The target is a helix-turn-helix domain protein from Phaeobacter.

Target sequence: MTATYDTIAMRERLQALLEEHGVSMRVASIKGESTPGYLHSVIKGGAEPTVQKLAQICSANGFSLAYVLFGFEVSPETERLMALMEKEPQARDGILSLLDKK

Starting nanobody, numbered sequentially along the chain: DVQLVESGGGLVQPGGSLRLSCAYSGSISSDNIMDWYRQAPGKERELVAGIYYTKLSGADSTNYADSVKGRFTISRDSAKNTVYLQMNSLKPEDTAVYYCNAQDLGGRRTEEYWGQGTQVTVSS

Modelled complex:
Amino acid sequence: MTATYDTIAMRERLQALLEEHGVSMRVASIKGESTPGYLHSVIKGGAEPTVQKLAQICSANGFSLAYVLFGFEVSPETERLMALMEKEPQARDGILSLLDKK
Amino acid sequence: DVQLVESGGGLVQPGGSLRLSCAYSGSISSDNIMDWYRQAPGKERELVAGIYYTKLSGADSTNYADSVKGRFTISRDSAKNTVYLQMNSLKPEDTAVYYCNAQDLGGRRTEEYWGQGTQVTVSS
């Protein structure tokens, strides 16, 4: 599926992540080296964030930037598998051959 | 564990000054937010002032509620593990219990701590 940018959905995902992690907009903004009101201005005030600021805030708070921007997310198990396959290309190729039967 | 102890509250006349202190004991990382909140009878607890370190500036940054800007000053002495709130030009509406709050950002999860509060009463 193609991930597409939707500014309303982006703001909703960001707000949901803050709620799930139990962190306020103020604290999350400060943790990302931004002004205390930054996320409030983006989420509630309609201000357009820069990619740089979103990346800083997501990284500092443990949020996936790709998920926030596009709704795209892979499971931790899938991320681990991808990392292992980068280290073991022959195993990766074997797994691809197995799964791609035709 | 982290403990926060406020002191310096009391009774003061309008226009007077008080200095609140919040001493914190235990392990708290240098990556933290120290806040003063207050709660008047029948009202919700509100943020008064905050102090936090920003790596980009290399110094502490502060923020204030609009109702106290220009009258209150938050500061910190990291060597003494103490945060101060200097309150000048006090008004009756500043009457409240003042609470120190710390949020430790140094770990995977943010840990939050509250003091027991100190009473400030501004009355003729």
């Amino acid at each position: 599926m193609t991930a597409t940018y939707d500014t309303i959905a982006m703001r909703e995902r960001l707000q949901a992540l803050l709620e799930e992690h139990g962190v306020s907009m103020r604290v999350a903004s400060i943790k990302g080296e931004s002004t205390p009101g930054y996320l409030h201005s983006v989420i509630k005030g309609g201000a357009e964030p820069t990619v740089q600021k979103l990346a800083q805030i997501c990284s500092a708070n443990g949020f996936s930037l790709a998920y926030v921007l596009f709704g795209f997310e892979v499971s931790p198990e899938t991320e681990r598998l991808m990392a292992l396959m980068e280290k073991e290309p022959q195993a990766r190729d074997g797994i691809l051959s197995l799964l791609d039967k035709k | 564990d982290v403990q926060l102890v406020e002191s310096g509250g009391g009774l003061v006349q309008p226009g007077g000054s008080l200095r609140l202190s919040c001493a914190y004991s235990g392990s708290i990382s240098s990556d933290n937010i120290m806040d003063w909140y207050r709660q008047a009878p029948g009202k919700e607890r509100e943020l008064v002032a905050g102090i936090y370190y920003t790596k980009l500036s290399g110094a502490d940054s502060t923020n204030y509620a609009d109702s106290v800007k220009g009258r209150f000053t938050i500061s910190r002495d990291s060597a003494k593990n103490t945060v101060y709130l200097q309150m000048n030009s006090l008004k009756p509406e500043d009457t409240a219990v003042y609470y120190c709050n710390a949020q430790d950002l140094g770990g995977r999860r943010t840990e939050e701590y509250w003091g027991q509060g100190t009473q400030v009463t501004v009355s003729s």

All structures and binding outcomes here come from computation, not measurement.

## Step 1: D35E/R108K

The binder's D35, in CDR1, forms a salt bridge with target R26, while R108 in CDR3 only grazes target K31. The pair of replacements is strongly disfavored by the calculation, and no reliable pose emerges. Both preserve charge, so side-chain length or shape may matter, though neither can be singled out.

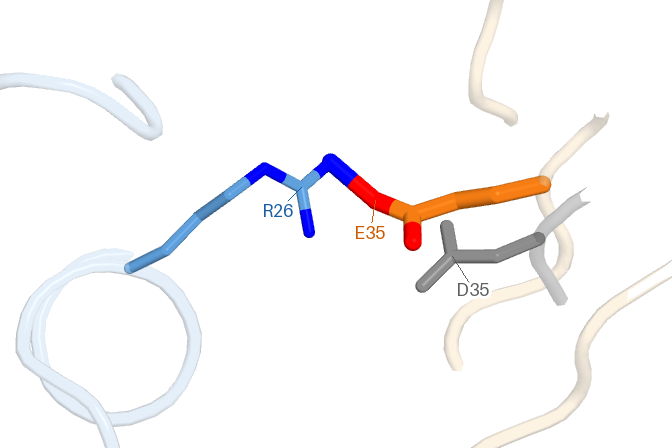
D35E beside target R26, with the old side chain gray, the new one orange and target residues blue. Each close-up shows one of several predicted models, with close polar atoms joined by dashes; the text follows the consensus of the predictions, so the two can differ.

## Step 2: G50D

G50, in the binder's CDR2, lies just within reach of target R26. With aspartate here, the nanobody is expected to be a weaker binder. Its placement becomes uncertain, so a nearby opposite charge seems insufficient to make an acid useful.

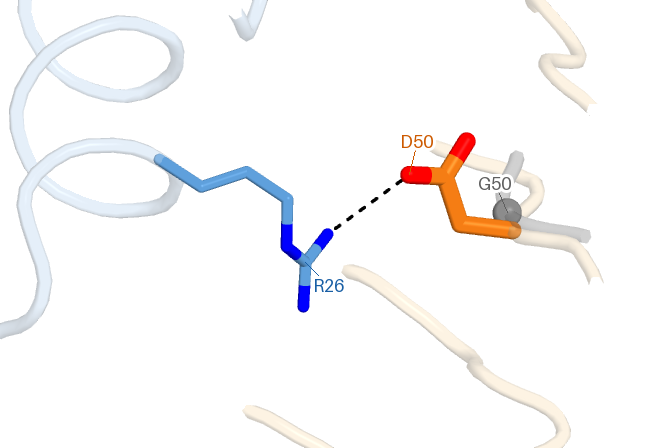
G50D near target R26.

## Step 3: I33N

The binder's I33, in CDR1, rests against V27 and I30 on a target helix. Asparagine is predicted to destabilize the complex severely. The model finds no convincing arrangement, probably because a polar amide is a poor partner for these aliphatic side chains.

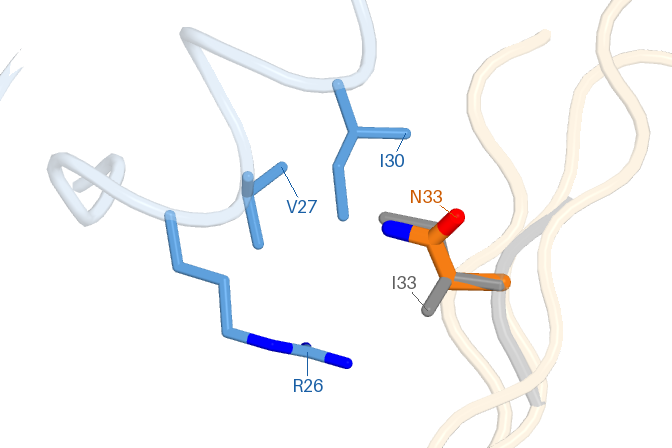
I33N laid onto the earlier pose, with target R26, V27 and I30.

## Step 4: Y52Q

Y52 in CDR2 lies against target I30 and the loop residue P36. The glutamine variant underperforms badly in silico and has no dependable pose. A flexible amide presumably cannot supply the broad, flat surface that the ring offers these nonpolar residues.

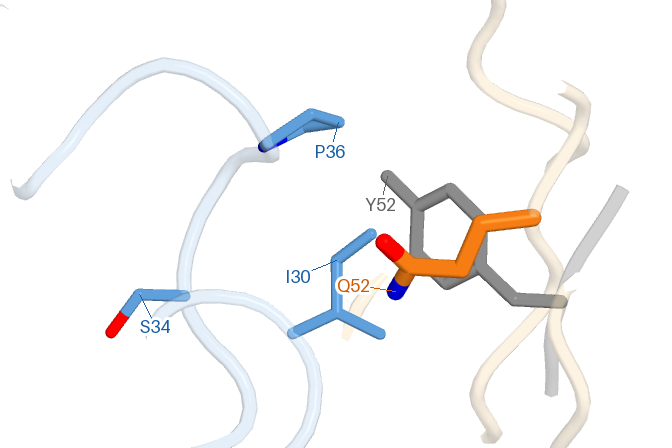
Y52Q with target I30, S34 and P36.

## Step 5: G50F/K55R

Both sites are in CDR2, where G50 skims target R26 and K55 has no lasting contact. This variant is expected to be a stronger binder and becomes the baseline.

F50 nestles against target R26 and P36, while R55 only brushes E33. The binder's framework residue N63 loses its hydrogen bond to R26 and its contact with P36, but the backbones of G107 and R108 gain hydrogen bonds to target K31. The ring plausibly fills space that glycine left empty, although this step alone cannot separate the two replacements.

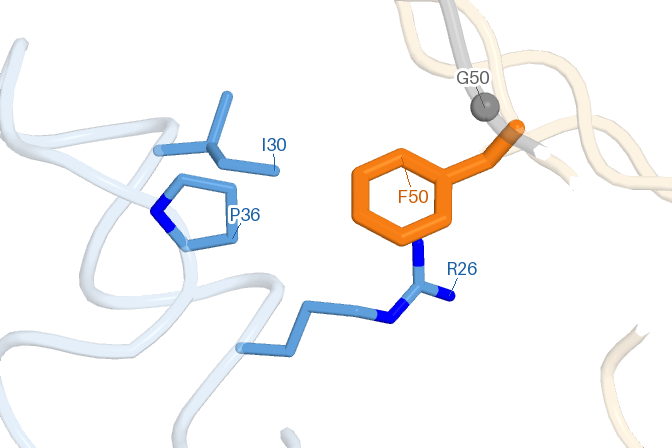
G50F with target R26, I30 and P36.

## Step 6: L56R/L105Y

L56 in CDR2 leans on target E33, and L105 in CDR3 on target K31. Replacing both is predicted to be very harmful, leaving the binding mode unresolved. Arginine could in principle pair with E33, but either larger side chain might disturb a close fit.

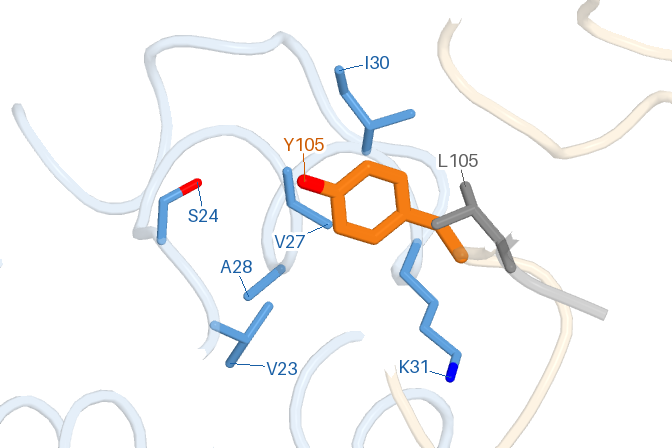
L105Y laid onto the earlier pose, with target residues including V27, I30 and K31.

## Step 7: S57L

S57 in CDR2 makes only glancing contact with target E33. Leucine is favored by the calculation and joins the baseline. It has no persistent contact with the target, so the contacts do not explain the gain.

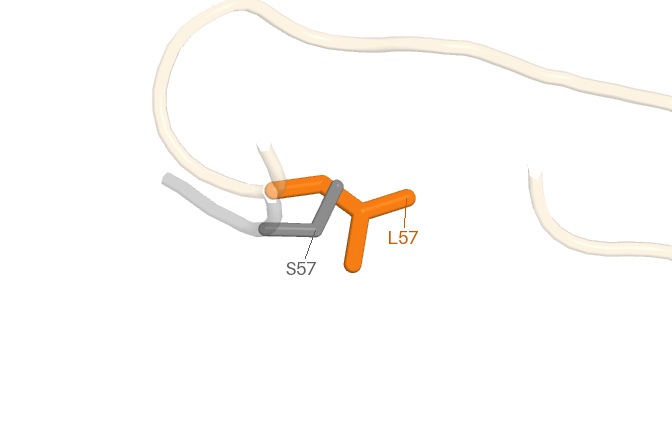
S57L, with no target residue close enough to be drawn.

## Step 8: Q103H

The binder's Q103, in CDR3, sits against target V27. Histidine outperforms it in silico and is carried forward. The partner is still V27, and a compact ring may cover that valine better than a flexible amide does.

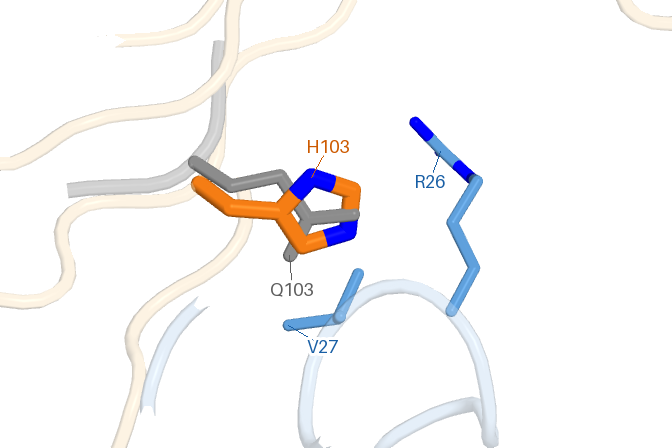
Q103H beside target R26 and V27.

## Step 9: Y52D

The binder's Y52 still covers target I30 and P36. The calculation heavily disfavors aspartate, for which it reaches no trustworthy pose. As with glutamine, the ring is lost, and here a charge would also face a nonpolar patch.

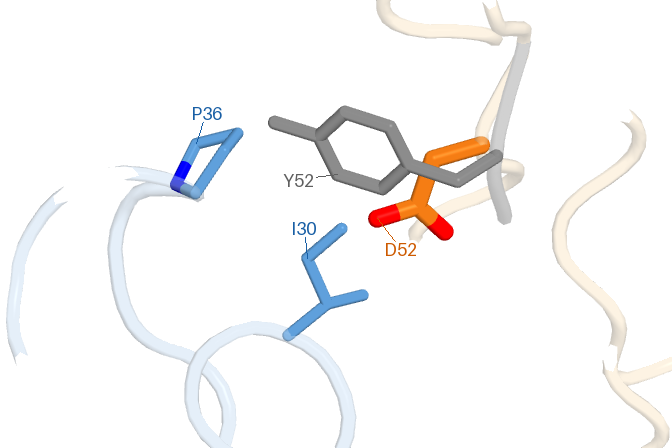
Y52D laid onto the earlier pose, with target I30 and P36.

## Step 10: F50G

This replacement restores glycine where the binder's F50 meets target R26 and P36. The result is expected to be a much weaker binder.

G50 hardly reaches R26. The binder's N63 regains its hydrogen bond to R26 and its contact with P36, and its D31 no longer sits close to the like-charged target E33, yet these changes do not compensate. Because R55 is retained, this isolates the phenylalanine as a major contributor.

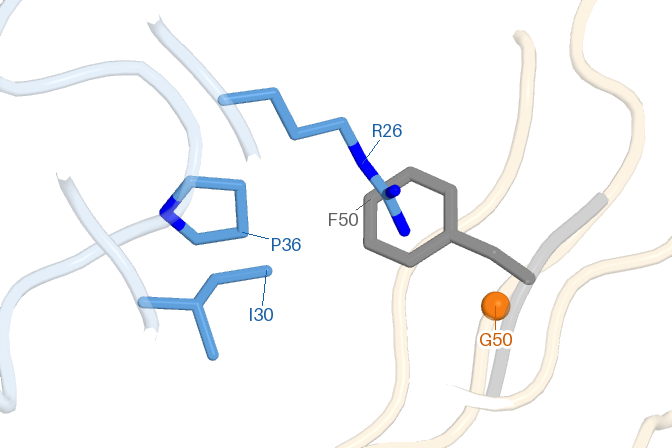
F50G with target R26, I30 and P36.

## Step 11: F50Q/L57Y

In the baseline, F50 presses against target R26 and P36, and L57 lies at the fringe of target E33. Together the replacements are predicted to destabilize the complex greatly, and no clear pose remains. Given step 10, losing the F50 ring is a likely cause, but tyrosine's share is unknown.

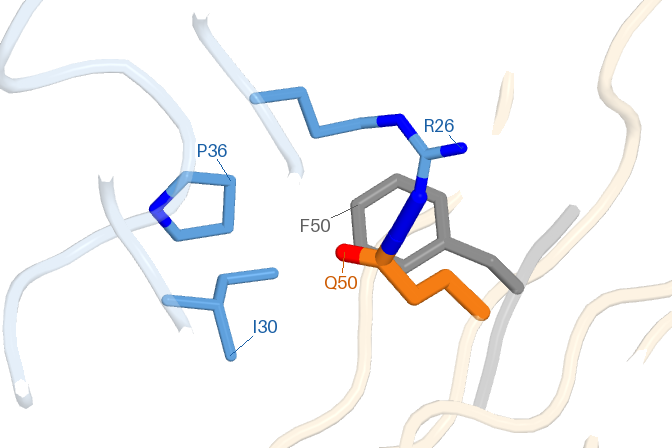
F50Q with target R26, I30 and P36.

## Step 12: L105D

The binder's L105 lies along target K31. Aspartate underperforms by a wide margin in silico, and the nanobody cannot be placed with confidence. Lysine has a long hydrocarbon stem beneath its charge, and leucine's fit against it may be worth more than a possible salt bridge.

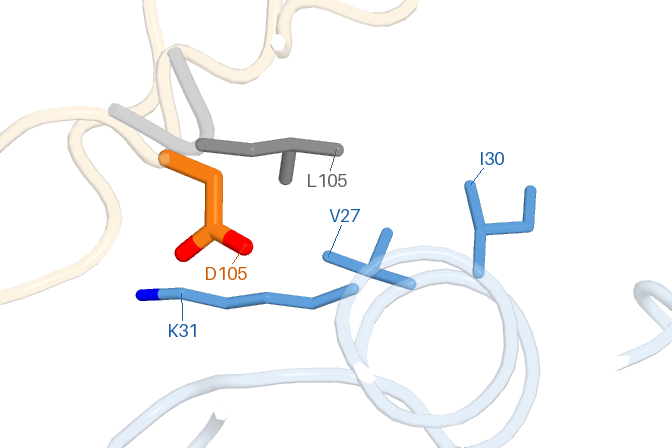
L105D laid onto the earlier pose, with target V27, I30 and K31.

## Step 13: Y52M

Methionine takes the place of Y52, the CDR2 ring touching target I30 and P36. It is predicted to be highly harmful, again without a credible pose. Since amide, acid and now a nonpolar chain all fare poorly, the site probably needs tyrosine's shape, or perhaps its hydroxyl, beyond simple hydrophobicity.

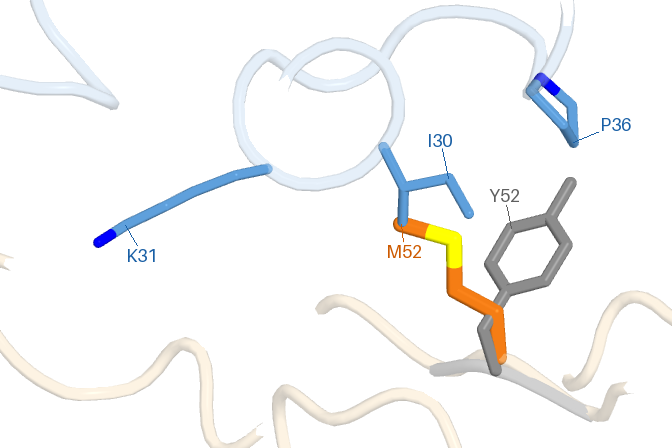
Y52M laid onto the earlier pose, with target I30, K31 and P36.

## Step 14: G107A/T110L

Both CDR3 residues hydrogen-bond to target K31, G107 through its backbone. The calculation disfavors this variant.

A107 keeps the backbone bond, while L110 trades threonine's hydrogen bond for nonpolar contact with target V23 and V27. The binder's R108 also loses its backbone bond to K31. The added packing apparently does not repay a looser hold on the lysine, though either replacement could contribute.

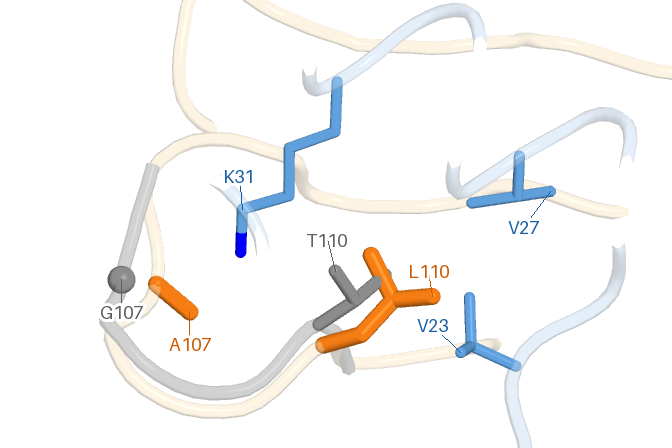
T110L and G107A with target V23, V27 and K31.

## Step 15: H103K/G107A

In CDR3, H103 touches target V27, and the G107 backbone bonds to target K31. The double replacement is expected to make a far weaker binder.

Both contacts survive, but K103 brings a positive charge near target R26, and the binder's L105 comes away from K31. Repulsion is a plausible cause, although alanine, shared with step 14, may also distort the loop.

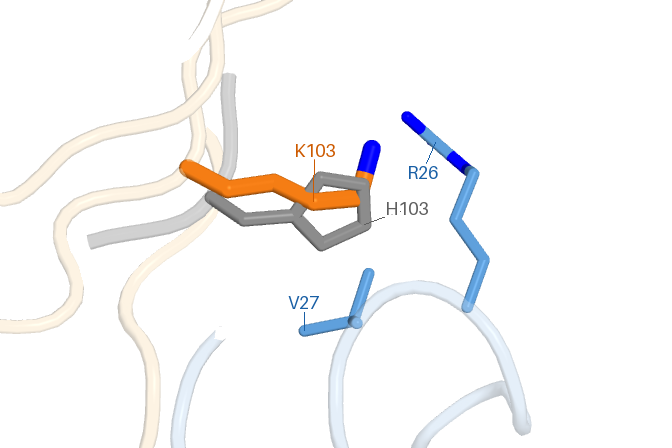
H103K beside target R26 and V27.

## Step 16: L57N

L57 in CDR2 has only marginal contact with target E33. Asparagine is predicted to be harmless but no improvement, so leucine stays. N57 is equally peripheral, and the binder's D31 is no longer close to E33. The tie suggests that leucine's advantage over serine does not depend on hydrophobic contact.

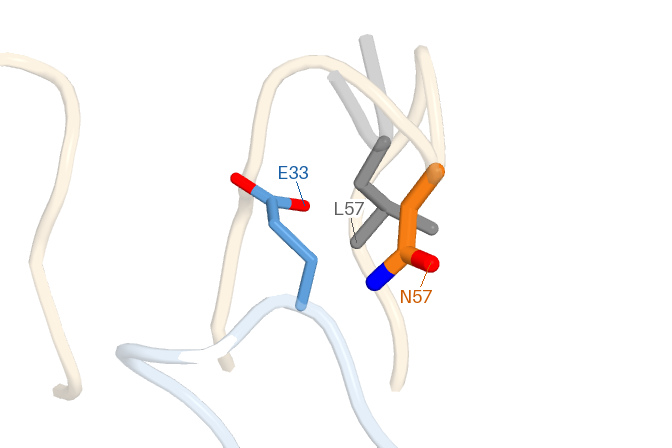
L57N near target E33.

## Step 17: F50G/H103Y

The binder's F50 contacts target R26 and P36, and its H103 contacts V27. This combination severely underperforms the baseline in silico.

Y103 stays against V27, while G50 scarcely meets R26 and the binder's N63 recovers its hydrogen bond to that arginine. F50G was already very costly alone, so little can be concluded about tyrosine except that it provides no rescue.

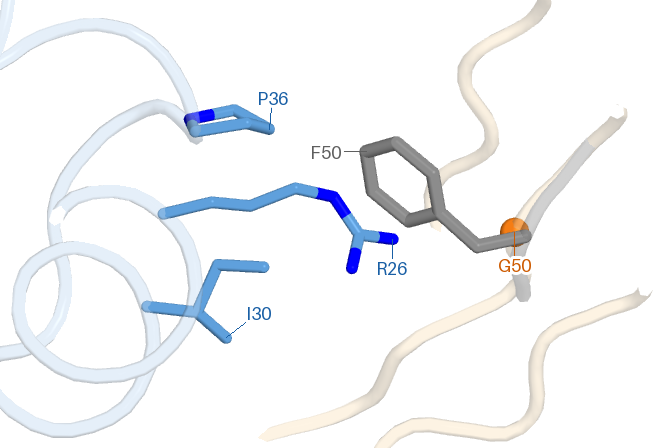
F50G with target R26, I30 and P36.

## Step 18: H103F

Here the binder's H103, next to target V27, is the only residue replaced. Phenylalanine is neither favored nor disfavored by the calculation, and the baseline keeps histidine. F103 retains the V27 contact, suggesting that the ring matters more than histidine's polar nitrogens.

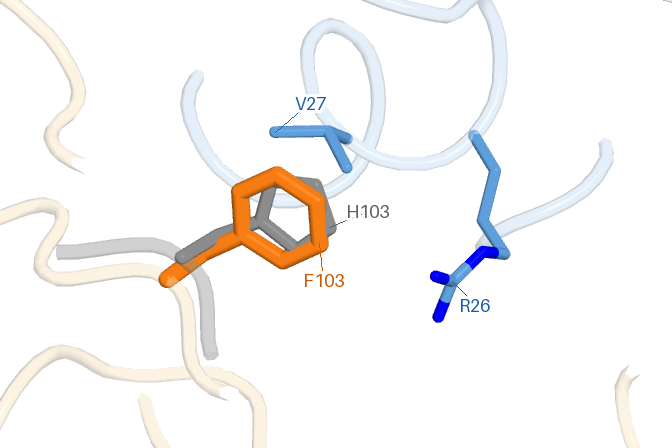
H103F beside target R26 and V27.

## Step 19: I33V/F50D

The binder's I33 spans target V27 and I30, while F50 abuts R26 and P36. The pair is predicted to destabilize the complex markedly.

The shorter V33 holds I30 but loses V27. D50 forms a salt bridge with R26 but gives up the ring's packing. That bridge seems unable to offset the lost nonpolar contact, in keeping with step 2, though the cost cannot be divided between the replacements.

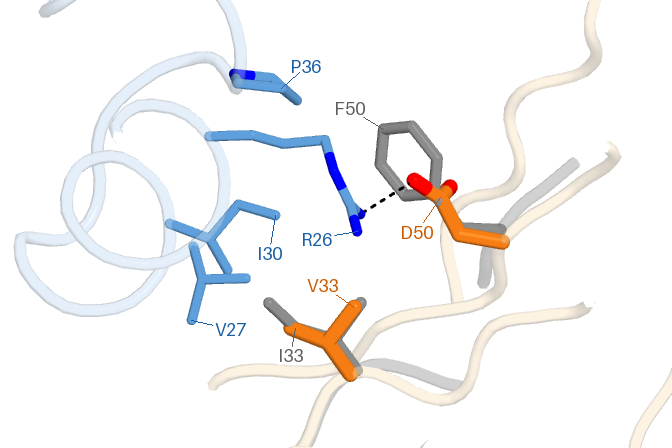
I33V and F50D with target R26, V27, I30 and P36.

## What the predictions favor

The best design carries G50F/K55R/S57L/Q103H. It has a confidently modelled interface and is expected to be a much stronger binder than the starting nanobody.

Final sequence: DVQLVESGGGLVQPGGSLRLSCAYSGSISSDNIMDWYRQAPGKERELVAFIYYTRLLGADSTNYADSVKGRFTISRDSAKNTVYLQMNSLKPEDTAVYYCNAHDLGGRRTEEYWGQGTQVTVSS

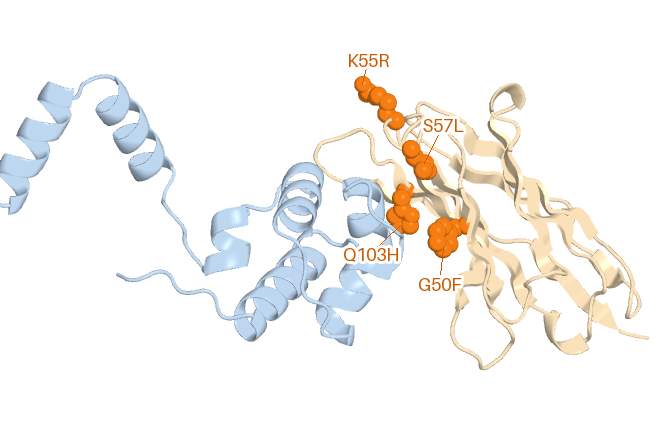
The final complex, with the target pale blue, the binder pale orange and side chains that differ from the start as orange spheres.

The predictions favor well-fitted nonpolar side chains over target R26, V27, I30 and P36. On the binder, that means phenylalanine at 50, tyrosine at 52, isoleucine at 33 and a ring, histidine or phenylalanine, at 103. Target R26 also takes a salt bridge from D35 and packing from framework L47.

Target K31 is held by the binder's L105, with hydrogen bonds from T110 and the backbones of G107 and R108. Target E33 meets L56 and a hydrogen bond from T54. The binder's D31 remains near E33, a possible repulsion that no replacement tests directly. At peripheral position 57, leucine and asparagine serve about equally.

The clearest things to avoid are removing the ring at 50 or 52, placing a polar residue at 33, and swapping a packing side chain for an acid simply because a target arginine or lysine is nearby. A positive charge at 103 and changes that loosen the hydrogen bonds to K31 also look unfavorable, though that evidence comes only from paired replacements.